# Side-chain swaps in a minibinder for 8-amino-7-oxononanoate synthase

The target was bacterial 8-amino-7-oxononanoate synthase.

Target sequence: MLAAAEYMATGLARQGYQAEYHGTAIVPVILGNPTVAHAGYLRLMRSGVYVNPVAPPAVPEERSGFRTSYLADHRQSDLDRALHVFAGLAEDLTPQGAAL

Starting binder sequence: SNPLKNQLRRAFKTLDFNSEEKKEFFRAAIADARMKLDTKPLEAKTVASTGLELVQEQIKEDPDNKEEYEELAKELKEILKEQRRRHGDNQ

Predicted structure:
Amino acid sequence: MLAAAEYMATGLARQGYQAEYHGTAIVPVILGNPTVAHAGYLRLMRSGVYVNPVAPPAVPEERSGFRTSYLADHRQSDLDRALHVFAGLAEDLTPQGAAL
Amino acid sequence: SNPLKNQLRRAFKTLDFNSEEKKEFFRAAIADARMKLDTKPLEAKTVASTGLELVQEQIKEDPDNKEEYEELAKELKEILKEQRRRHGDNQ
């Protein structure tokens, strides 16, 4: 559970995401705009990666993005598949050479 | 150029949405722009006008969903009208 969350936060950060590991099973991923966050959520859902989109009023608008959760029975292959999908999303959301 | 407009257009164009996902994108843009009307009126204008441009493109490209896209376009136009009414020529 916590090992999977730390693994994912590290992998997401390497992809350029603002991913926050706070020692729990929940890793927030910050995108900054509610419409872009919803777009990312739609792409992840279609690819079988289930996250909770967050936006105002639940968070300030600049913290719009996803809450990602990692259960104890996730296999390593499931985590690596999720990272692959996130990598594609990062590429599509940013121009070459830009950070998220 | 406008960074927010570019970000919104890039998200819509690169994520290869199906028609249902496109409608959800426009609904998210409507909610985003409405939330910003009083606090960030120039951003509200940018979100709503960019959404309107994109949905008007979809009316041409996806006529099978024309009626629903026209309703979404109407909502975006209403946001822009309300933004002008609340903030006048000063915004």
């Amino acid at each position: 559970m916590l090992a999977a969350a730390e693994y994912m936060a590290t992998g997401l950060a390497r992809q350029g995401y603002q991913a926050e590991y706070h020692g729990t099973a929940i890793v927030p991923v910050i995108l900054g705009n509610p419409t872009v966050a919803h777009a990312g959520y739609l792409r992840l859902m279609r690819s079988g990666v289930y996250v909770n989109p967050v936006a105002p009023p639940a968070v300030p608008e600049e913290r719009s993005g996803f809450r990602t959760s990692y259960l104890a029975d996730h296999r390593q292959s499931d985590l690596d598949r999720a990272l692959h999908v996130f990598a594609g999303l990062a590429e599509d959301l940013t121009p070459q050479g830009a950070a998220l | 150029s406008n960074p927010l407009k570019n970000q919104l257009r890039r998200a819509f164009k690169t994520l290869d949405f199906n028609s249902e996902e496109k409608k959800e994108f426009f609904r998210a843009a409507i909610a985003d722009a409405r939330m910003k009307l009083d606090t960030k009126p120039l951003e509200a204008k940018t979100v709503a006008s960019t959404g309107l441009e994109l949905v008007q493109e979809q009316i041409k490209e996806d006529p099978d969903n024309k009626e629903e896209y026209e309703e979404l376009a109407k909502e975006l136009k209403e946001i822009l009208k309300e933004q002008r009414r609340r903030h006048g020529d000063n915004q």

Every structure here was a computed model of target and binder, and every binding outcome was predicted rather than measured.

## Helices 1 and 2 along target Thr35 and Leu42

The first mutant carried E24Y in binder helix 2, where Glu24 rested against target Leu42. Computed binding went down. Tyr24 reached target His38 and Tyr41 as well as Leu42, so the wider contact did not explain the loss, though the ring may have been awkward to accommodate. The starting design remained the current lead.

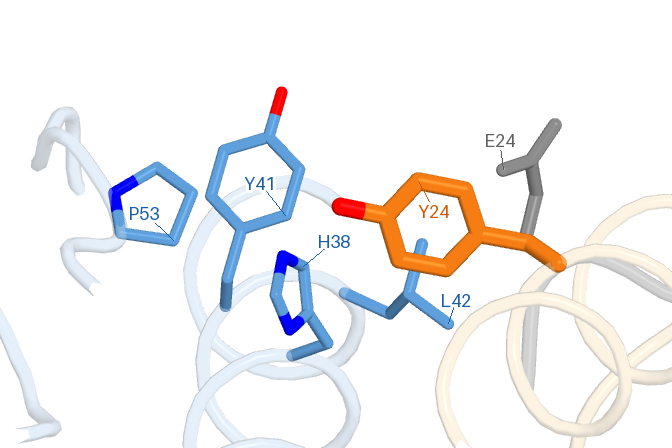
E24Y, with the old side chain in gray, the new one in orange, and target His38, Tyr41, Leu42 and Pro53 in blue. Each close-up shows one of several predicted models, with close polar atoms joined by dashes; the discussion ignores those that don't recur across predictions.

L8P replaced a helix 1 leucine that lay against target Thr35. This mutant was predicted to bind more weakly and was dropped. Pro8 touched target Asn33, Thr35 and Val36, but binder Gln7 lost Val36 and the contacts of binder Arg10 shifted. Proline lacks a backbone amide hydrogen and may have distorted this turn.

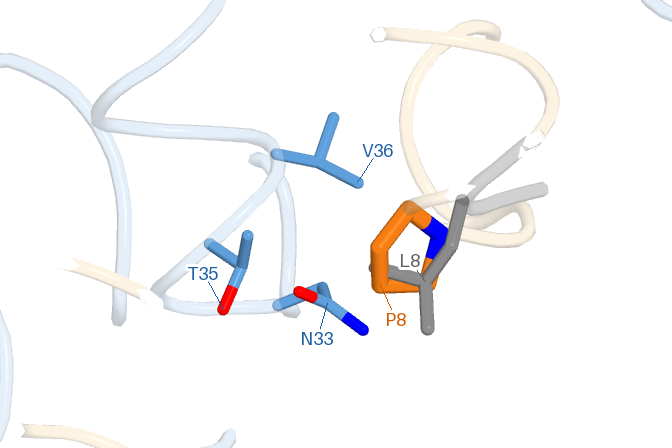
L8P beside target Asn33, Thr35 and Val36.

E24Q exchanged the glutamate on target Leu42 for its neutral amide. The modelled interaction stayed about the same, and the swap was not kept. Gln24 still met Leu42, suggesting that the negative charge contributed little here.

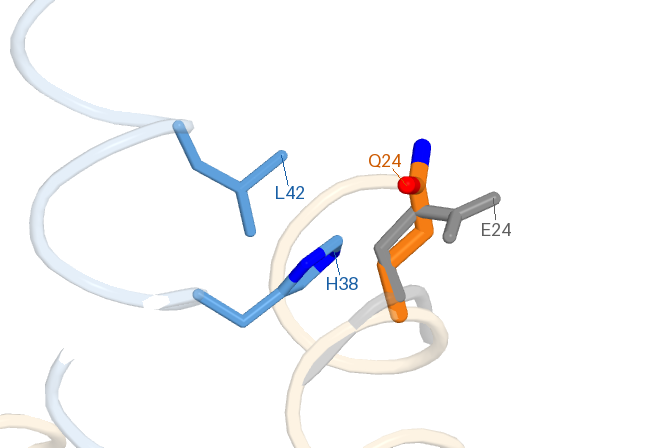
E24Q with target His38 and Leu42.

E24D shortened that same Leu42-facing side chain while keeping its charge. It was predicted to diminish binding, so the lead stood. Asp24 retained the contact with target Leu42, leaving no clear cause at the interface. Aspartate's poor helix propensity was one possibility.

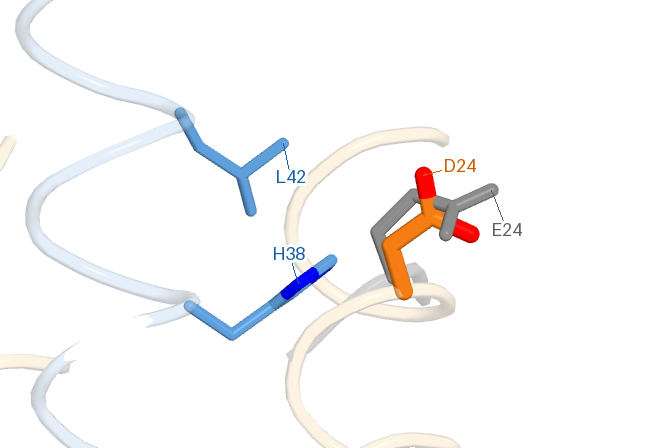
E24D next to target His38 and Leu42.

## Around target Glu61, His38 and Asn33

K36R and K40E together changed two binder lysines, in helix 2 and the following loop, that formed salt bridges with target Glu61. Computed binding went down sharply, and neither swap was kept. Arg36 preserved its bridge and binder Leu4 gained contact with target Asn33, but Glu40 put a negative charge beside Glu61. Trading attraction for repulsion was the likely cost, although the swaps were not tested separately.

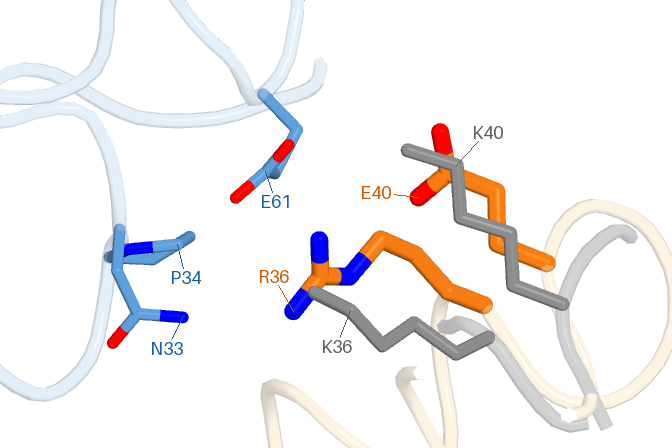
K36R and K40E with target Asn33, Pro34 and Glu61.

A28L enlarged a helix 2 alanine that sat against target His38. The mutant was predicted to bind far more weakly and was discarded. It could not be placed reliably on the target, so its contacts were unknown. A space suited to a methyl group probably had no room for leucine.

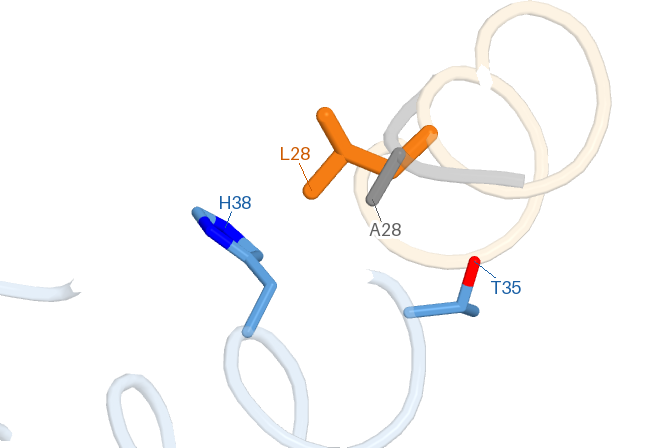
A28L near target Thr35 and His38.

In helix 1, L4Y replaced a leucine that only grazed target Asn33. Computed binding was essentially unchanged, and the lead kept leucine. Tyr4 settled against Asn33, and binder Gln7 gained a hydrogen bond to the same residue. These additions apparently offered little net benefit.

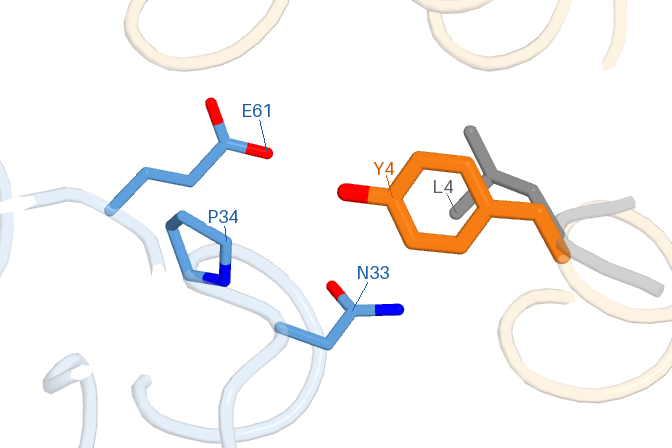
L4Y with target Asn33, Pro34 and Glu61.

The next mutant combined L8M and D32T. Binder Leu8 touched target Thr35, while Asp32 in helix 2 hydrogen-bonded to target Asn33 and Thr35, lay against Pro34 and sat near the like charge of Glu61. The modelled interaction got much weaker, and both swaps were dropped. No dependable bound arrangement emerged. Losing the aspartate's hydrogen bonds was a plausible cause, but the methionine could also have contributed.

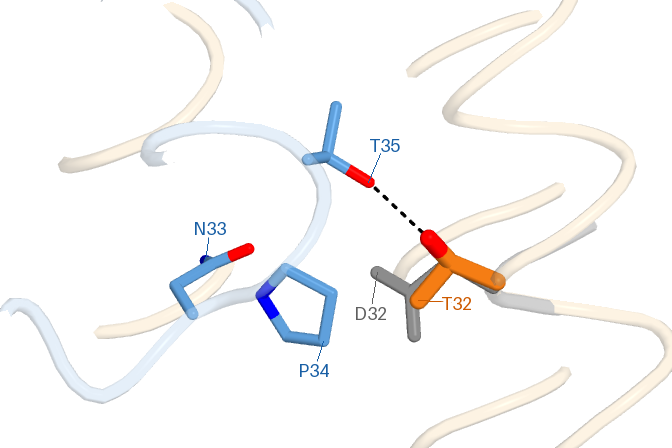
D32T beside target Asn33, Pro34 and Thr35.

## The target's Glu91 to Pro95 stretch and the salt bridges

R10L removed a helix 1 arginine that hydrogen-bonded to the backbone of target Glu91, Asp92 and Thr94 and leaned on Thr94 and Pro95. Predicted binding held about level, leaving the lead unchanged. Leu10 lay against target Leu93, Thr94 and Pro95, so nonpolar contact seemed able to stand in for the hydrogen bonds.

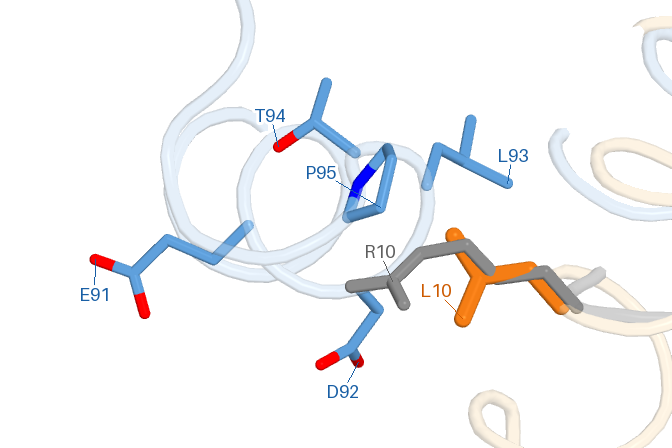
R10L along target Glu91 through Pro95.

E24D returned, now paired with K36L, altering the binder glutamate on target Leu42 and a lysine bridged to target Glu61. The pair was predicted to diminish binding greatly and was not retained. Asp24 only skimmed target His38 and Leu42, and Leu36 touched Glu61 with no charge to offer it. Gains elsewhere, including a bridge from binder Lys40 to target Glu62, did not compensate. Since E24D alone had cost less, losing the Lys36 bridge probably added to the damage.

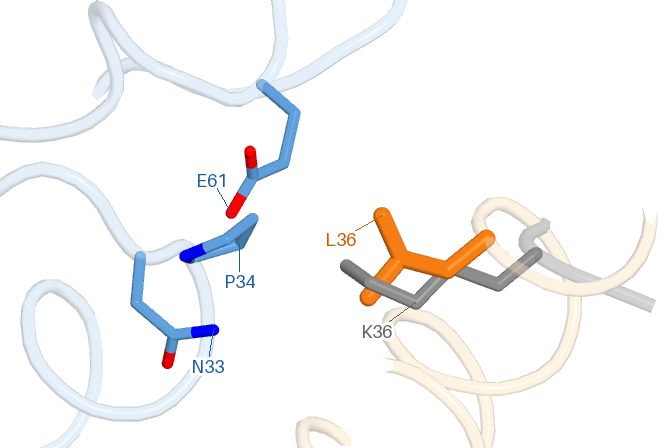
K36L with target Asn33, Pro34 and Glu61.

L8I and E21Q changed the leucine on target Thr35 and a helix 2 glutamate that touched target Leu42 and formed a salt bridge with Arg46. Computed binding went down, and the lead stayed. Ile8 kept its contact, while Gln21 hydrogen-bonded to target Arg46 and the Leu42 backbone. Neutral hydrogen bonds may have been a poor substitute for the charge pair, though isoleucine's branching could also have mattered.

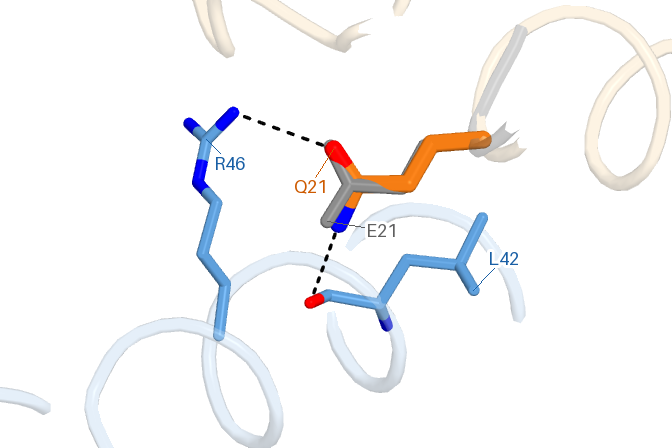
E21Q facing target Leu42 and Arg46.

R10P put proline in place of the arginine that bonded to the target backbone around Asp92. The modelled interaction became far weaker, and the mutant was set aside. Its position on the target was too uncertain to read contacts from. Because leucine had been tolerated here, disruption of helix 1 was a likelier cause than loss of the arginine.

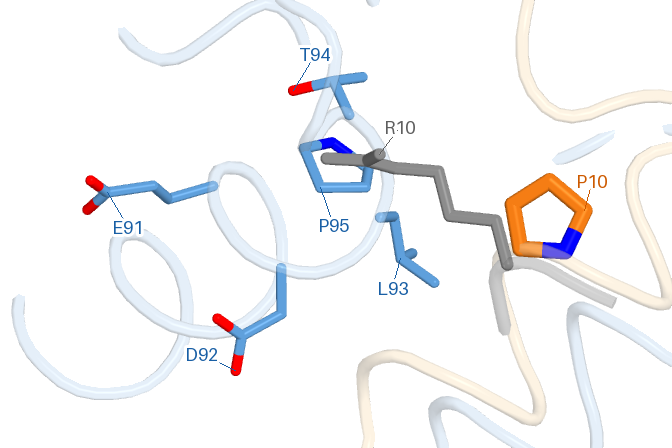
R10P alongside target Glu91 through Pro95.

## The target helix from Val36 to Arg46 and its flanks

Q7N shortened a helix 1 glutamine resting on target Val36. Computed binding hardly moved, and the swap was not carried forward. Asn7 only brushed Val36, and binder Arg10 lost its hydrogen bonds to the backbone of target Asp92 and Thr94, again suggesting that those bonds were dispensable.

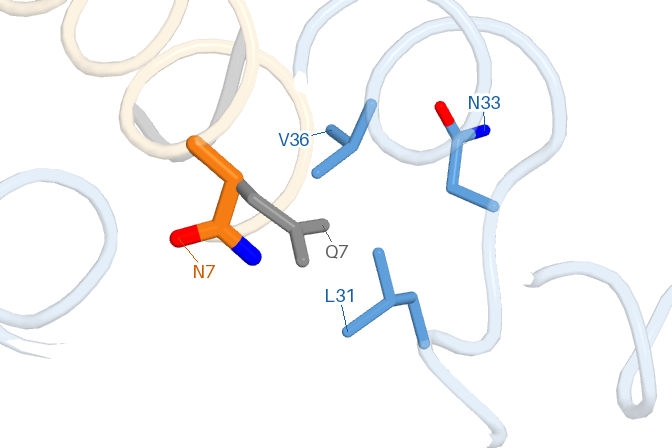
Q7N with target Leu31, Asn33 and Val36.

E24P introduced proline into helix 2 in place of the glutamate on target Leu42. It was predicted to boost binding, and this mutant became the current lead. Pro24 made only glancing contact with target His38 and Leu42. Elsewhere, binder Ala11 met target Val36, binder Thr14 traded its bond to the target Asp92 backbone for bonds to the Arg43 and Asp92 side chains, and binder Arg10 lost bonds to the target backbone. The benefit may have come from a small reseating of the binder, as the proline's own contacts did not explain it.

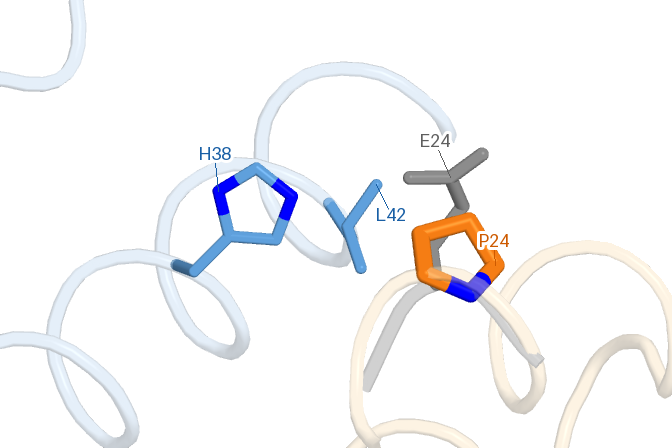
E24P near target His38 and Leu42.

On the Pro24 background, Q7R replaced the glutamine that touched target Val36. The modelled interaction got stronger, and Arg7 joined the current lead. It kept the Val36 contact and hydrogen-bonded to the backbone of target Leu31, while binder Arg10 and Thr14 gained bonds to target Thr94 and Arg46, respectively. Arginine's length probably let it reach a carbonyl that glutamine and asparagine had not.

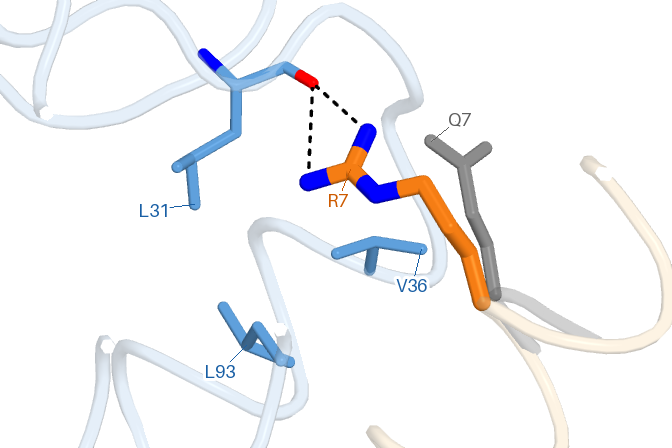
Q7R among target Leu31, Val36 and Leu93.

R10T and P24S came together. In the lead, Arg10 lay along target Leu93, Thr94 and Pro95 and bonded to the Thr94 backbone, while Pro24 grazed target His38 and Leu42. The mutant was predicted to bind more tightly, and both swaps were carried forward with Arg7. Thr10 kept contact with Leu93 and Pro95, and Ser24 hydrogen-bonded to His38 while resting on Leu42. Binder Leu15 gained target Leu89 and Asp92, though binder Ala11 and Thr14 lost some contacts. The small side chains may have allowed a closer fit, but neither swap could be credited alone.

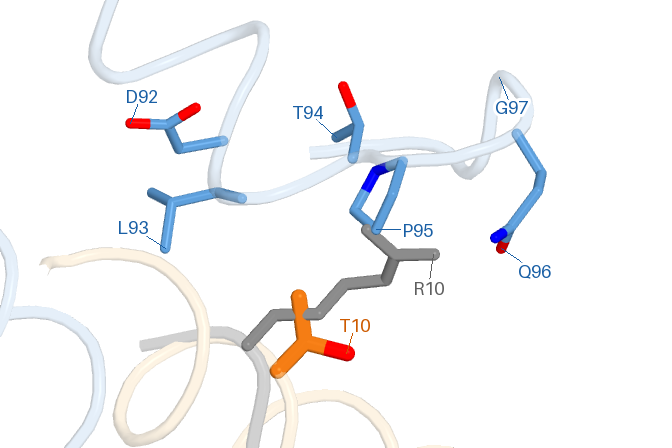
R10T beside target Asp92 through Gly97.

A11L and V47F enlarged two lightly engaged binder residues: Ala11 in helix 1, near target Ala39 and Leu93, and Val47 in helix 3, near target Thr35. Computed binding went down steeply, and the lead was unchanged. Leu11 pressed against target Val36 and Ala39, while Phe47 scarcely reached Asn33 and Thr35. Binder Arg7 lost target Leu31 and Val36, and binder Leu4 lost Asn33. Added bulk from either swap may have levered the start of helix 1 away.

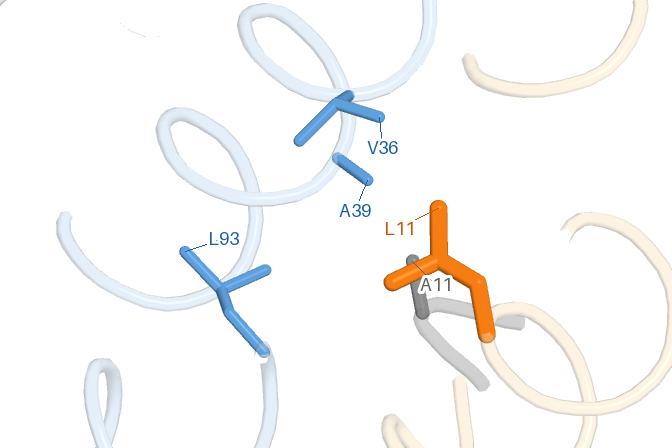
A11L with target Val36, Ala39 and Leu93.

F25P replaced the helix 2 phenylalanine that covered target Thr35 and Ala39. The swap was predicted to diminish binding severely and was rejected. Modelling gave no trustworthy placement of the binder. Removing a large nonpolar surface probably hurt, and proline may also have strained the helix at this position.

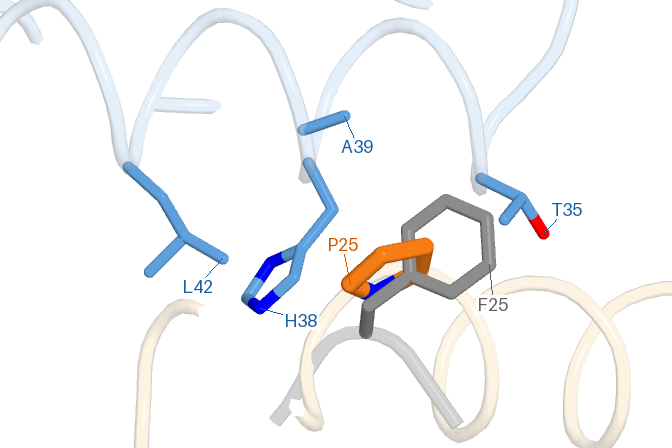
F25P laid onto the earlier design's pose, with target Thr35, His38, Ala39 and Leu42.

L4I altered the helix 1 leucine, which in the current lead lay against target Asn33. The modelled interaction was about as strong as before, and leucine stayed. Ile4 had no consistent target contact, while binder Met35 gained one with target Pro34. Together with L4Y, this suggested that position 4 mattered little.

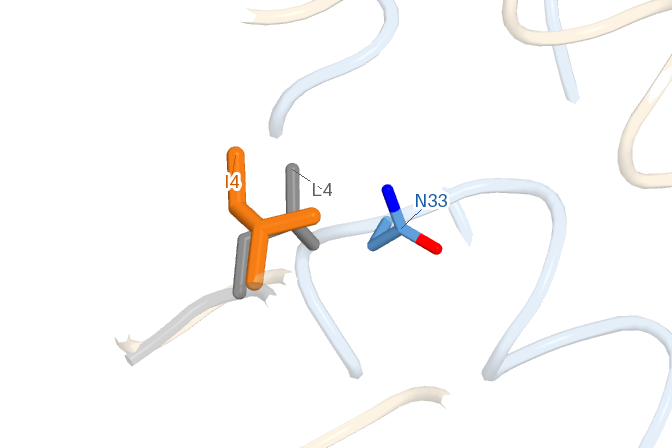
L4I next to target Asn33.

## The whole interface

The best design carried Q7R, R10T and E24S relative to the start, and was predicted to bind far more tightly than the starting binder.

Final binder sequence: SNPLKNRLRTAFKTLDFNSEEKKSFFRAAIADARMKLDTKPLEAKTVASTGLELVQEQIKEDPDNKEEYEELAKELKEILKEQRRRHGDNQ

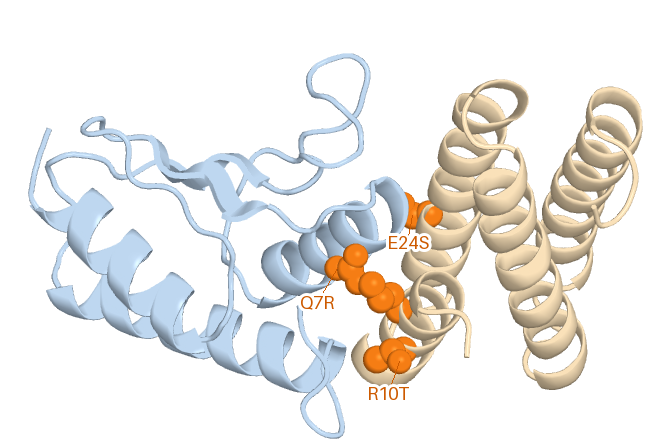
The final complex, with the target in pale blue, the binder in pale orange and the side chains that differ from the start as orange spheres.

The predictions favored a nonpolar binder face against the target helix bearing Thr35, His38, Ala39 and Leu42. Binder Leu8, Leu15, Phe17, Phe25 and a small Ala28 supplied it, although Leu15 and Phe17 were never varied. Around that face they favored complementary polar groups: binder Glu21 opposite target Arg46, binder Lys36 and Lys40 opposite target Glu61, and binder Asp32 bonding to target Asn33 and Thr35. The evidence for these polar positions came from paired swaps.

Computed binding also benefited from a long hydrogen-bond donor at binder position 7, reaching the target Leu31 backbone, and from the combination of threonine at 10 and serine at 24. Position 4 was tolerant of the swaps tried.

The predictions disfavored leucine at binder position 28, added bulk at 11 and 47 together, tyrosine or aspartate at 24, and mutants that removed or reversed a positive charge near target Glu61. Proline was disfavored at helical positions 8, 10 and 25, yet raised computed binding at 24, so its effect depended on the site.